# Case study: a nanobody against the sulfur-carrier protein ThiS

Target, thiamine biosynthesis protein ThiS from Pseudomonadota (possibly one domain of it): MSDFITITLNGEHFSTAAQTTLSSLVEQLGMAQGRIAIERNREIVPRSEHAATALENGDVIEIVHAIGGG

Starting binder, a nanobody (VHH) of 116 residues: EVQLQASGGGLVQAGGSLRLSCAASRSLSSFLALGWYRQAPGKQRELVASILSNGDLYYPDSVKGRFAISRDNAENTVYLQMNSLKPEDTAVYYCNTLDRSLRFFWGQGTQVTVSS

Predicted structure:
């Protein structure tokens, strides 16, 4: 059994701990203060749901800068 | 544009050690993540070590305890210390970065060959 999951992050294979949430991933990357938008498996995940959204092996995650956020 | 140059590969006997280096053209503190990957012939490229901007480290079980990623911000260089090498560690090793524009940049690979 593996303590890691593998996701695709912005087009590249990326491994992170099992049970990682979108909010914890953003914090680990140092982007918690950033103006970002996240899609999980081609669906936008509102910022209010990031803490409750746990990643799963094989998830496709896209993180982009949010337009218009200063 | 980020330029990455990986080096330090070579032929080593099982049980031996190698240290890979990856020099970056920009300050390492500007990256969101730094990683080492490997790809053996006929296999998918796999992550073997990463360090995130908050300092968190990740290793797969296949190398945990044997490989260590580190960085030297003064030299803009990321290292991979590989100890207790096994023939199954034979692969081309690549470094990459995730920069603040949310793009990955890859270095050229360096071959590591572990003989029994």

Everything said here about binding, structures and outcomes alike, comes from computational prediction and not from measurement. Residues are numbered sequentially along each chain as shown, not by an antibody scheme.

ThiS is a small protein that carries sulfur for the synthesis of thiamine. The modelled site combines a strand-rich surface, including Phe4, Leu9, Glu12, Phe14, Ser15, Thr16 and Ala17, with a helix edge at Gln28 and Leu29 and the neighboring loop residue Met31. It is therefore largely hydrophobic, with polar and acidic groups set among the greasy ones. In the starting binder, CDR2 lies against the helix edge and Phe14, while CDR3 reaches Leu9, Glu12, Met31 and Ile63. The starting binder is the first current lead; each variant below is compared with the lead of its moment.

**Variant 1.** The mutation is alanine 33 to valine, in CDR1. In the current lead, this small side chain makes only marginal contact with the target's Phe14 and Leu29. Alanine 33 to valine is predicted to be unfavorable toward the target, and the lead stays as it is. The model finds no reliable placement for the new side chain. Valine is bulkier than alanine, so crowding is a plausible reason, though the contacts do not demonstrate it.

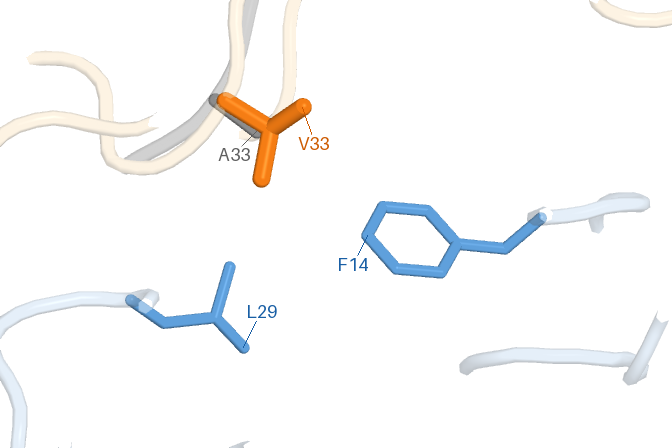
Alanine 33 to valine laid onto the starting pose, with the old side chain in gray, the new one in orange and the target's Phe14 and Leu29 in blue. The close-ups each come from a single predicted structure, whose polar contacts are dashed; the discussion ignores those that don't recur across predictions.

**Variant 2.** Three mutations come together: tyrosine 58 to asparagine in CDR2, and leucine 102 to tryptophan and phenylalanine 104 to valine in CDR3. Tyr58 touches the target's Phe4, Thr16 and Ala17 and hydrogen-bonds to Gln28. Leu102 lies against Met31, Ile63, Val64 and His65, with a backbone hydrogen bond to Asn10. Phe104 covers Leu9 and Glu12. Model output for the triple variant is a large improvement in predicted binding to the target, and it becomes the current lead. Trp102 now spans Leu9, Asn10, Leu29, Met31 and Ile63; Asn58 keeps only Phe4, and Val104 only Glu12. The binder also shifts, bringing Ala33 onto Phe14 while Leu52 lets go of it. The broad aromatic surface of tryptophan suits this hydrophobic patch, but the three mutations cannot be credited separately.

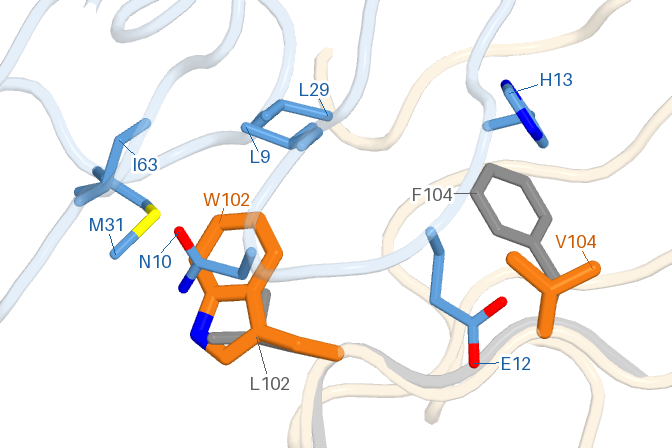
Leucine 102 to tryptophan and phenylalanine 104 to valine, with the old binder laid onto the new pose, beside the target's Leu9, Asn10, Glu12, His13, Leu29, Met31 and Ile63.

**Variant 3.** This variant combines leucine 52 to threonine and asparagine 54 to histidine, both in CDR2, with valine 104 to histidine in CDR3. In the current lead, Leu52 rests on the target's Gln28. Asn54 touches Glu27 and Gln28 and pairs backbone to backbone with Gln28, while Val104 covers Glu12. The variant is annotated as strongly affinity-lowering by prediction, and it is set aside. None of the new side chains has a trustworthy position, so there are no new contacts to interpret. The loss cannot be assigned to any one of the three.

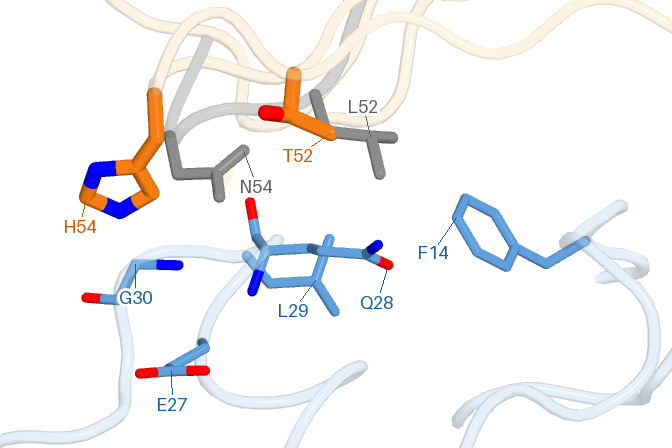
Leucine 52 to threonine and asparagine 54 to histidine laid onto the earlier pose, near the target's Phe14, Glu27, Gln28, Leu29 and Gly30.

**Variant 4.** Leucine 52 to phenylalanine is tested alone. Leu52 still touches only Gln28 of the target. In this variant, the predicted interaction with the target is strengthened, and Phe52 enters the current lead. The new ring reaches Phe14 and Leu29 as well as Gln28. Nearby, the Ser53 side chain gains hydrogen bonds to the backbone of Gln28 and Leu29, and the Asn54 side chain gains one to the backbone of Glu27, although Ser53 no longer packs against Leu29. A likely reason is that the larger aromatic side chain covers more of the hydrophobic surface.

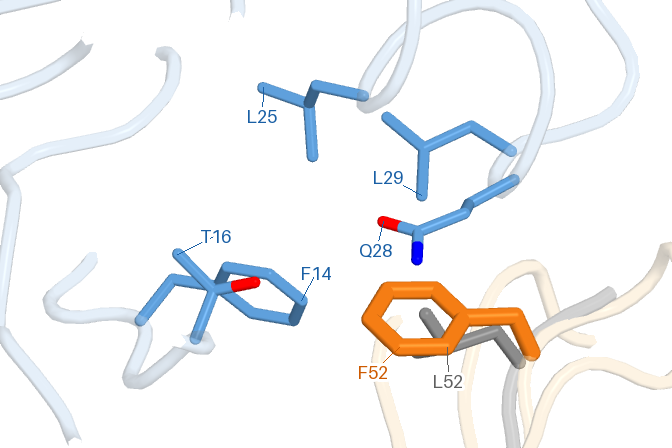
Leucine 52 to phenylalanine, with the target's Phe14, Thr16, Leu25, Gln28 and Leu29.

**Variant 5.** The mutation is asparagine 54 to isoleucine, in CDR2. Asn54 touches the target's Glu27 and Gln28, pairs backbone to backbone with Gln28, and uses its side chain to hydrogen-bond to the backbone of Glu27. Against the target, asparagine 54 to isoleucine is predicted to be highly unfavorable, and the lead keeps its asparagine. No dependable contacts emerge for Ile54. Isoleucine is purely hydrophobic, which probably suits this polar spot beside a glutamate poorly.

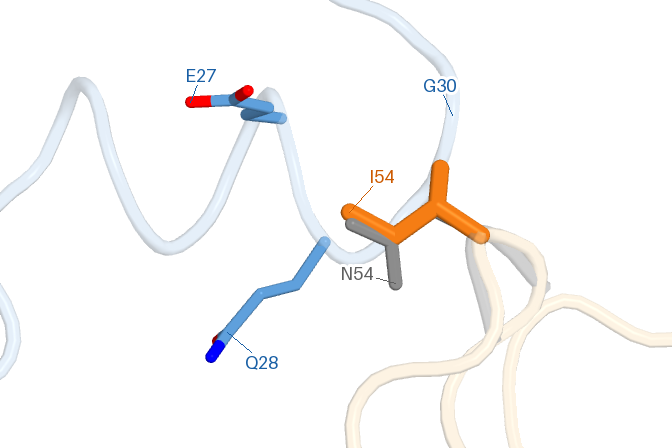
Asparagine 54 to isoleucine, with the target's Glu27, Gln28 and Gly30.

**Variant 6.** Tryptophan 102 to serine removes the large CDR3 side chain that lies across the target's Leu9, Asn10, Leu29, Met31 and Ile63. Model output for this variant is severely impaired binding to the target, and Trp102 is retained. The model cannot place Ser102 with confidence. Since this is the only mutation, the predicted loss belongs to it: serine is small and polar, and presumably cannot cover the hydrophobic patch that tryptophan fills.

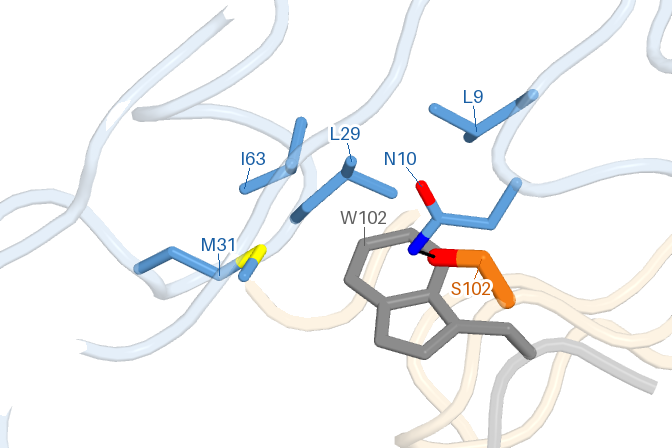
Tryptophan 102 to serine, with the target's Leu9, Asn10, Leu29, Met31 and Ile63.

**Variant 7.** Leucine 32 to methionine changes a CDR1 residue that rests on the target's Leu29. The variant is annotated as affinity-preserving by prediction, about level with the current lead, which is not replaced. Met32 keeps Leu29 and adds Met31, while the hydrogen bond from the Asn54 side chain to the backbone of Glu27 disappears. Exchanging one flexible hydrophobic side chain for another of similar size probably alters little here.

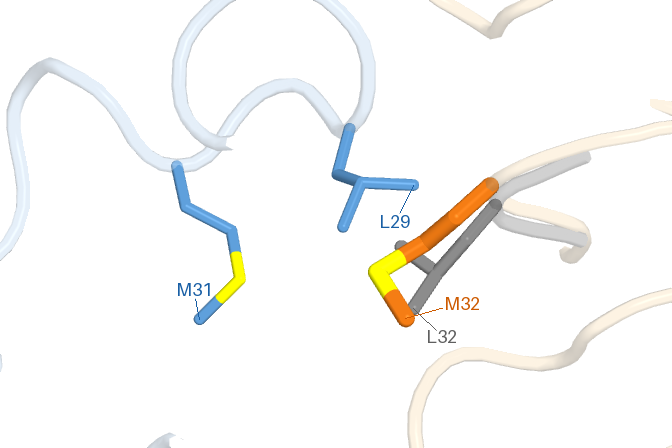
Leucine 32 to methionine, with the target's Leu29 and Met31.

**Variant 8.** The mutation is serine 53 to lysine, in CDR2. Ser53 pairs backbone to backbone with the target's Gln28, and its side chain hydrogen-bonds to the backbone of Gln28 and Leu29. In this variant, the interaction with the target is predicted to be strengthened, and Lys53 joins the current lead. The backbone pairing with Gln28 remains, the side-chain hydrogen bonds go, and Lys53 now lies against Leu29. The binder's Asp61 also gains contact with the target's Asp3, while Leu32 loses its firm hold on Leu29. The long hydrocarbon part of lysine may compensate by covering Leu29.

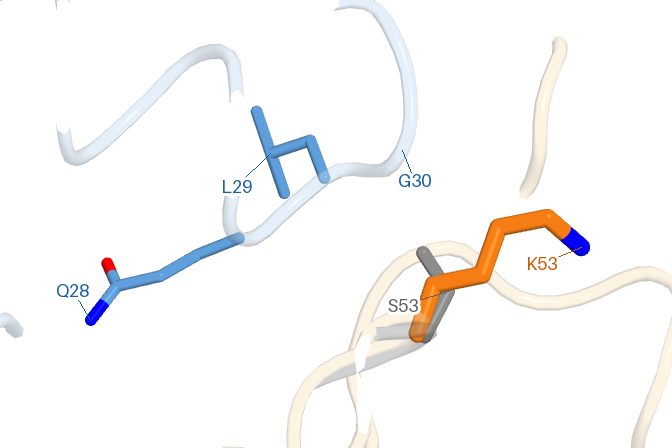
Serine 53 to lysine, with the target's Gln28, Leu29 and Gly30.

**Variant 9.** Valine 104 to proline alters the CDR3 residue that touches the target's Glu12. Valine 104 to proline is predicted to be strongly unfavorable toward the target, and the lead is unchanged. Yet Pro104 still touches Glu12; the recorded loss is elsewhere, where Ala33 comes away from Phe14. These contacts do not account for so large a drop. Proline's rigidity may disturb the loop, but that remains an inference.

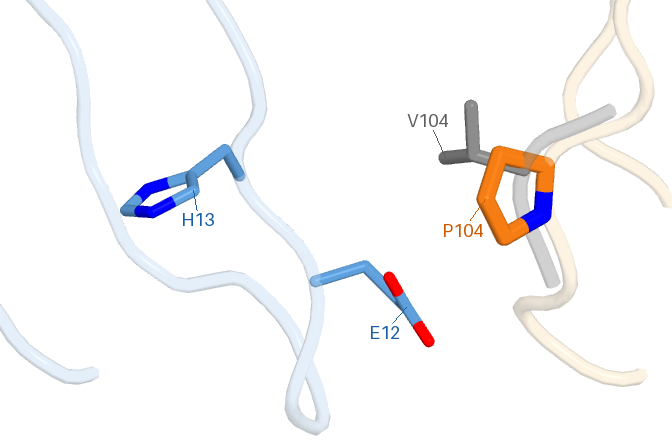
Valine 104 to proline, with the target's Glu12 and His13.

**Variant 10.** Asparagine 54 to glutamate returns to the CDR2 position that touches the target's Glu27 and Gln28 and shares a backbone pairing with Gln28. Model output for this variant is greatly impaired binding to the target, so Asn54 stays in the lead. Glu54 has no reliable placement. The mutation puts a negative charge close to the target's own Glu27, and repulsion between like charges is a likely cause.

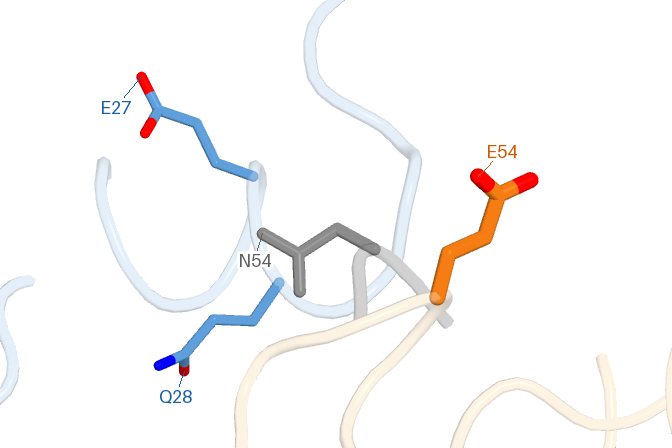
Asparagine 54 to glutamate laid onto the earlier pose, with the target's Glu27 and Gln28.

**Variant 11.** Leucine 32 to isoleucine tests CDR1 again. In the current lead, Leu32 only grazes the target's Gln28 and Leu29. The variant is annotated as affinity-lowering by prediction, and Leu32 is kept. Curiously, Ile32 makes firmer contact with Leu29 than leucine does, so the contacts do not explain the decline.

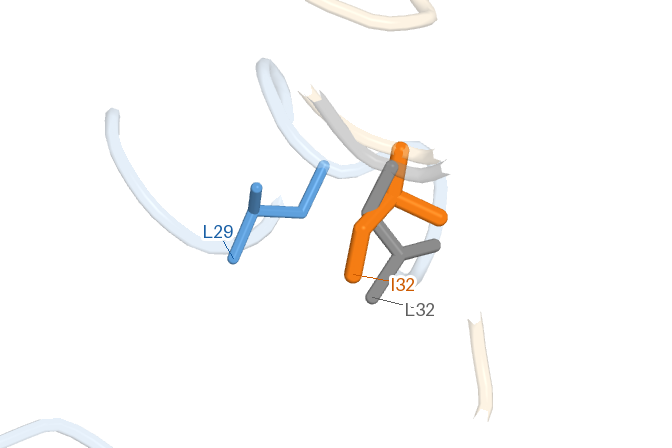
Leucine 32 to isoleucine, with the target's Leu29.

**Variant 12.** Three mutations are combined: leucine 32 to phenylalanine in CDR1, asparagine 58 to glycine in CDR2 and leucine 98 to glutamate in CDR3. Leu32 grazes the target's Gln28 and Leu29, Asn58 touches Phe4, and Leu98 lies against Phe14. In this variant, the predicted interaction with the target is drastically weakened, and the lead stands. No new contact can be read with confidence. A charged glutamate facing Phe14 is a plausible contributor, but its share cannot be separated from the others.

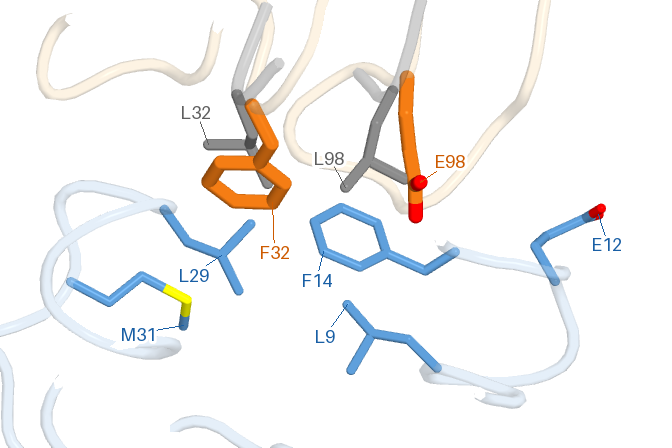
Leucine 32 to phenylalanine and leucine 98 to glutamate, with the target's Leu9, Glu12, Phe14, Leu29 and Met31.

**Variant 13.** Phenylalanine 52 to valine, tryptophan 102 to leucine and valine 104 to arginine are introduced together. Phe52 covers the target's Phe14, Gln28 and Leu29; Trp102 spans Leu9, Asn10, Leu29, Met31 and Ile63; Val104 touches Glu12. Toward the target, the combination is predicted to be very unfavorable, and it is not adopted. The new side chains lack dependable positions. Two large aromatic groups are lost at once, a likely cost, and any attraction between Arg104 and the acidic Glu12 does not rescue the whole.

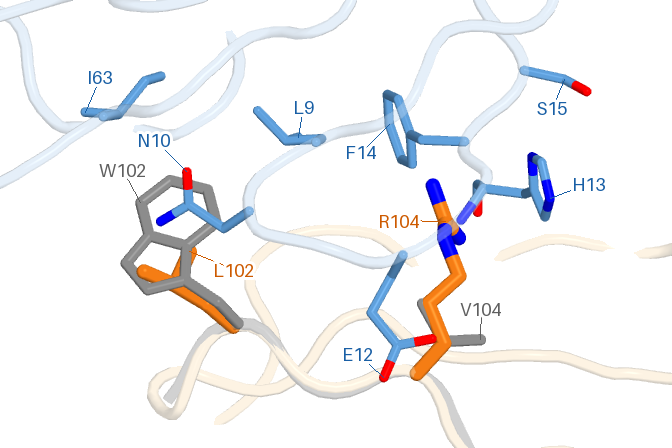
Tryptophan 102 to leucine and valine 104 to arginine laid onto the earlier pose, with the target's Leu9, Asn10, Glu12, His13, Phe14, Ser15 and Ile63.

**Variant 14.** Leucine 57 to isoleucine changes a CDR2 residue with no steady contact to the target. Model output for this variant is essentially unaltered binding to the target, and the lead remains. Ile57 makes no steady contact either, which fits the result.

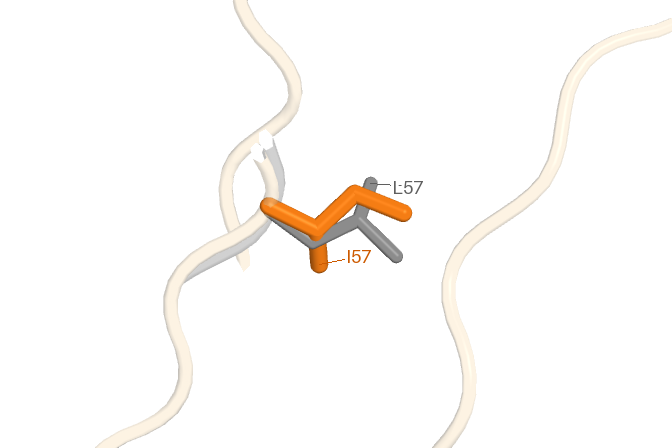
Leucine 57 to isoleucine, with no target residue close enough to be drawn.

**Variant 15.** The mutation is aspartate 56 to histidine, in CDR2. Asp56 touches the target's Gln28 and hydrogen-bonds to it. The variant is annotated as affinity-preserving by prediction, roughly equal to the current lead, which is kept. His56 still rests on Gln28 but without the hydrogen bond, suggesting that this bond adds little to the prediction.

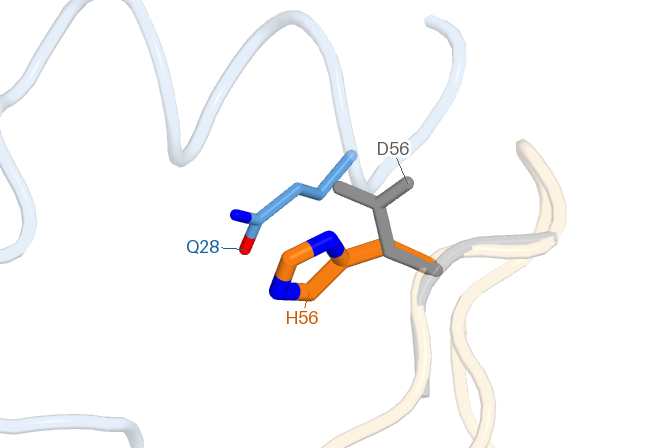
Aspartate 56 to histidine, with the target's Gln28.

**Variant 16.** Arginine 103 to histidine affects a CDR3 residue that comes only lightly near the target's Glu12. In this variant, the interaction with the target is predicted to be preserved, at about the lead's level, and Arg103 stays. His103 has the same slight contact with Glu12, so little changes at the interface.

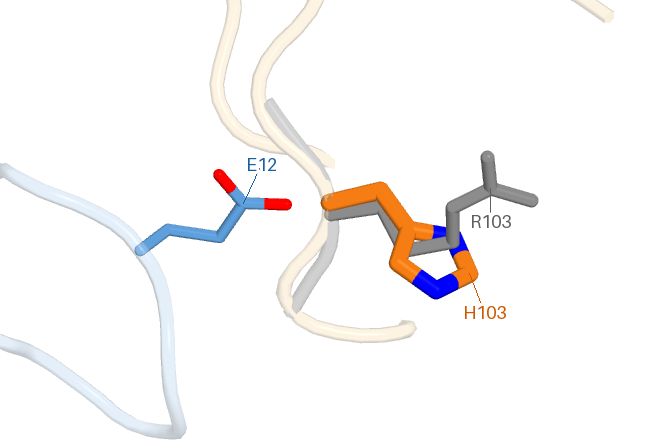
Arginine 103 to histidine, with the target's Glu12.

**Variant 17.** Aspartate 56 to serine and tyrosine 59 to threonine, both in CDR2, accompany tryptophan 102 to leucine in CDR3. Asp56 touches and hydrogen-bonds to the target's Gln28, Tyr59 only brushes Phe4, and Trp102 spans its usual hydrophobic patch. The triple variant is predicted to be highly unfavorable toward the target, and the lead is retained. Leu102 holds only Asn10 and Ile63, Ser56 merely grazes Gln28, and Thr59 is as peripheral as tyrosine was. Elsewhere, Asn54 loses Glu27 and Asp61 loses Asp3, while Leu32 regains Leu29. The smaller leucine probably covers too little surface, though the mutations are not tested apart.

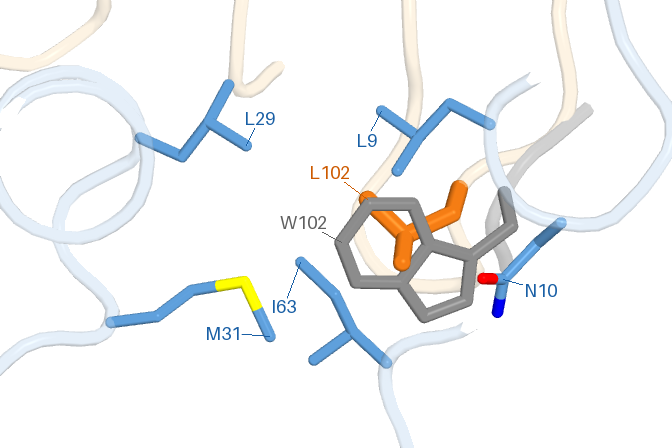
Tryptophan 102 to leucine, with the target's Leu9, Asn10, Leu29, Met31 and Ile63.

**Variant 18.** The mutations are phenylalanine 52 to isoleucine and asparagine 58 to methionine in CDR2, with tryptophan 102 to asparagine in CDR3. Phe52 covers the target's Phe14, Gln28 and Leu29, Asn58 touches Phe4, and Trp102 lies across Leu9, Asn10, Leu29, Met31 and Ile63. Model output for this variant is severely impaired binding to the target, and the lead is not replaced. No firm contacts can be assigned to the new residues. Loss of both aromatic side chains is a plausible reason, but the individual shares are unknown.

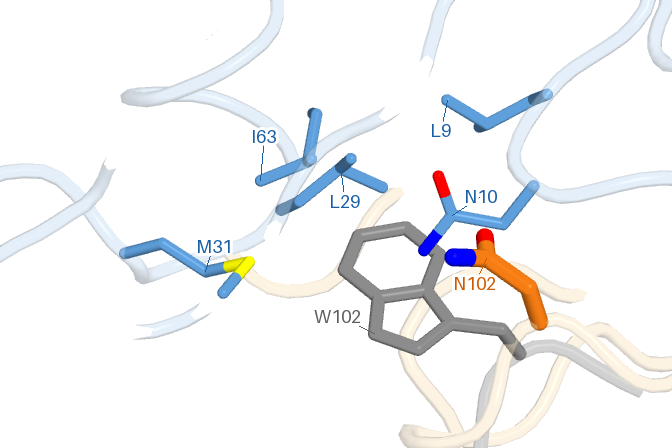
Tryptophan 102 to asparagine laid onto the earlier pose, with the target's Leu9, Asn10, Leu29, Met31 and Ile63.

The best design overall is therefore the lead established by variant 8. It carries Phe52, Lys53, Asn58, Trp102 and Val104, and is predicted to bind far better than the starting binder.

Final binder: EVQLQASGGGLVQAGGSLRLSCAASRSLSSFLALGWYRQAPGKQRELVASIFKNGDLNYPDSVKGRFAISRDNAENTVYLQMNSLKPEDTAVYYCNTLDRSWRVFWGQGTQVTVSS

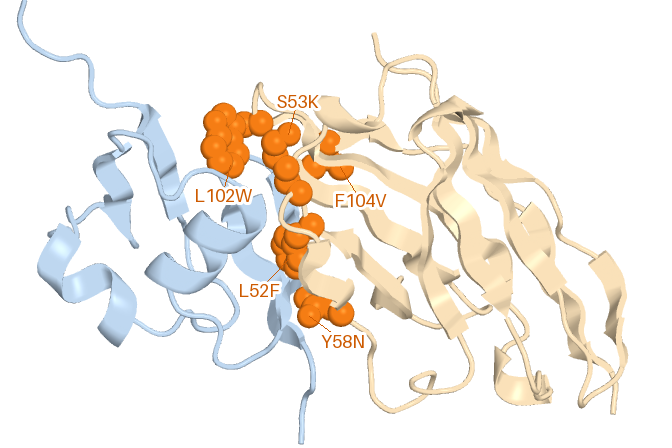
The whole final complex, with the target in pale blue, the binder in pale orange and the side chains that differ from the start as orange spheres.

**What this target wants from a binder**

The predictions favor a broad aromatic side chain at position 102, laid over the target's Leu9, Leu29, Met31 and Ile63. Serine alone is predicted to be very costly there, and the combinations containing leucine or asparagine also fare badly. Position 52 favors phenylalanine, which reaches Phe14, Gln28 and Leu29 and outperforms leucine in a direct comparison; threonine, valine and isoleucine appear only in losing combinations.

Position 54 calls for asparagine beside Glu27 and Gln28. Isoleucine and glutamate each fail alone, so both a greasy side chain and an added negative charge are best avoided; histidine is tested only in company. At position 53, lysine is favored over serine, probably because its long chain covers Leu29.

Position 33 favors small alanine over valine near Phe14. At 104, valine serves beside Glu12 and proline should be avoided, while histidine and arginine remain unresolved. Asparagine at 58 belongs to the successful combination, but its own value is not isolated. Leu98 gives Phe14 a hydrophobic partner, and a charge there is a doubtful choice.

Position 32 tolerates methionine but not isoleucine, for reasons the contacts leave open. The single changes tried at 56, 57 and 103 make little predicted difference, so effort is better spent on the aromatic and polar contacts at the center of the site.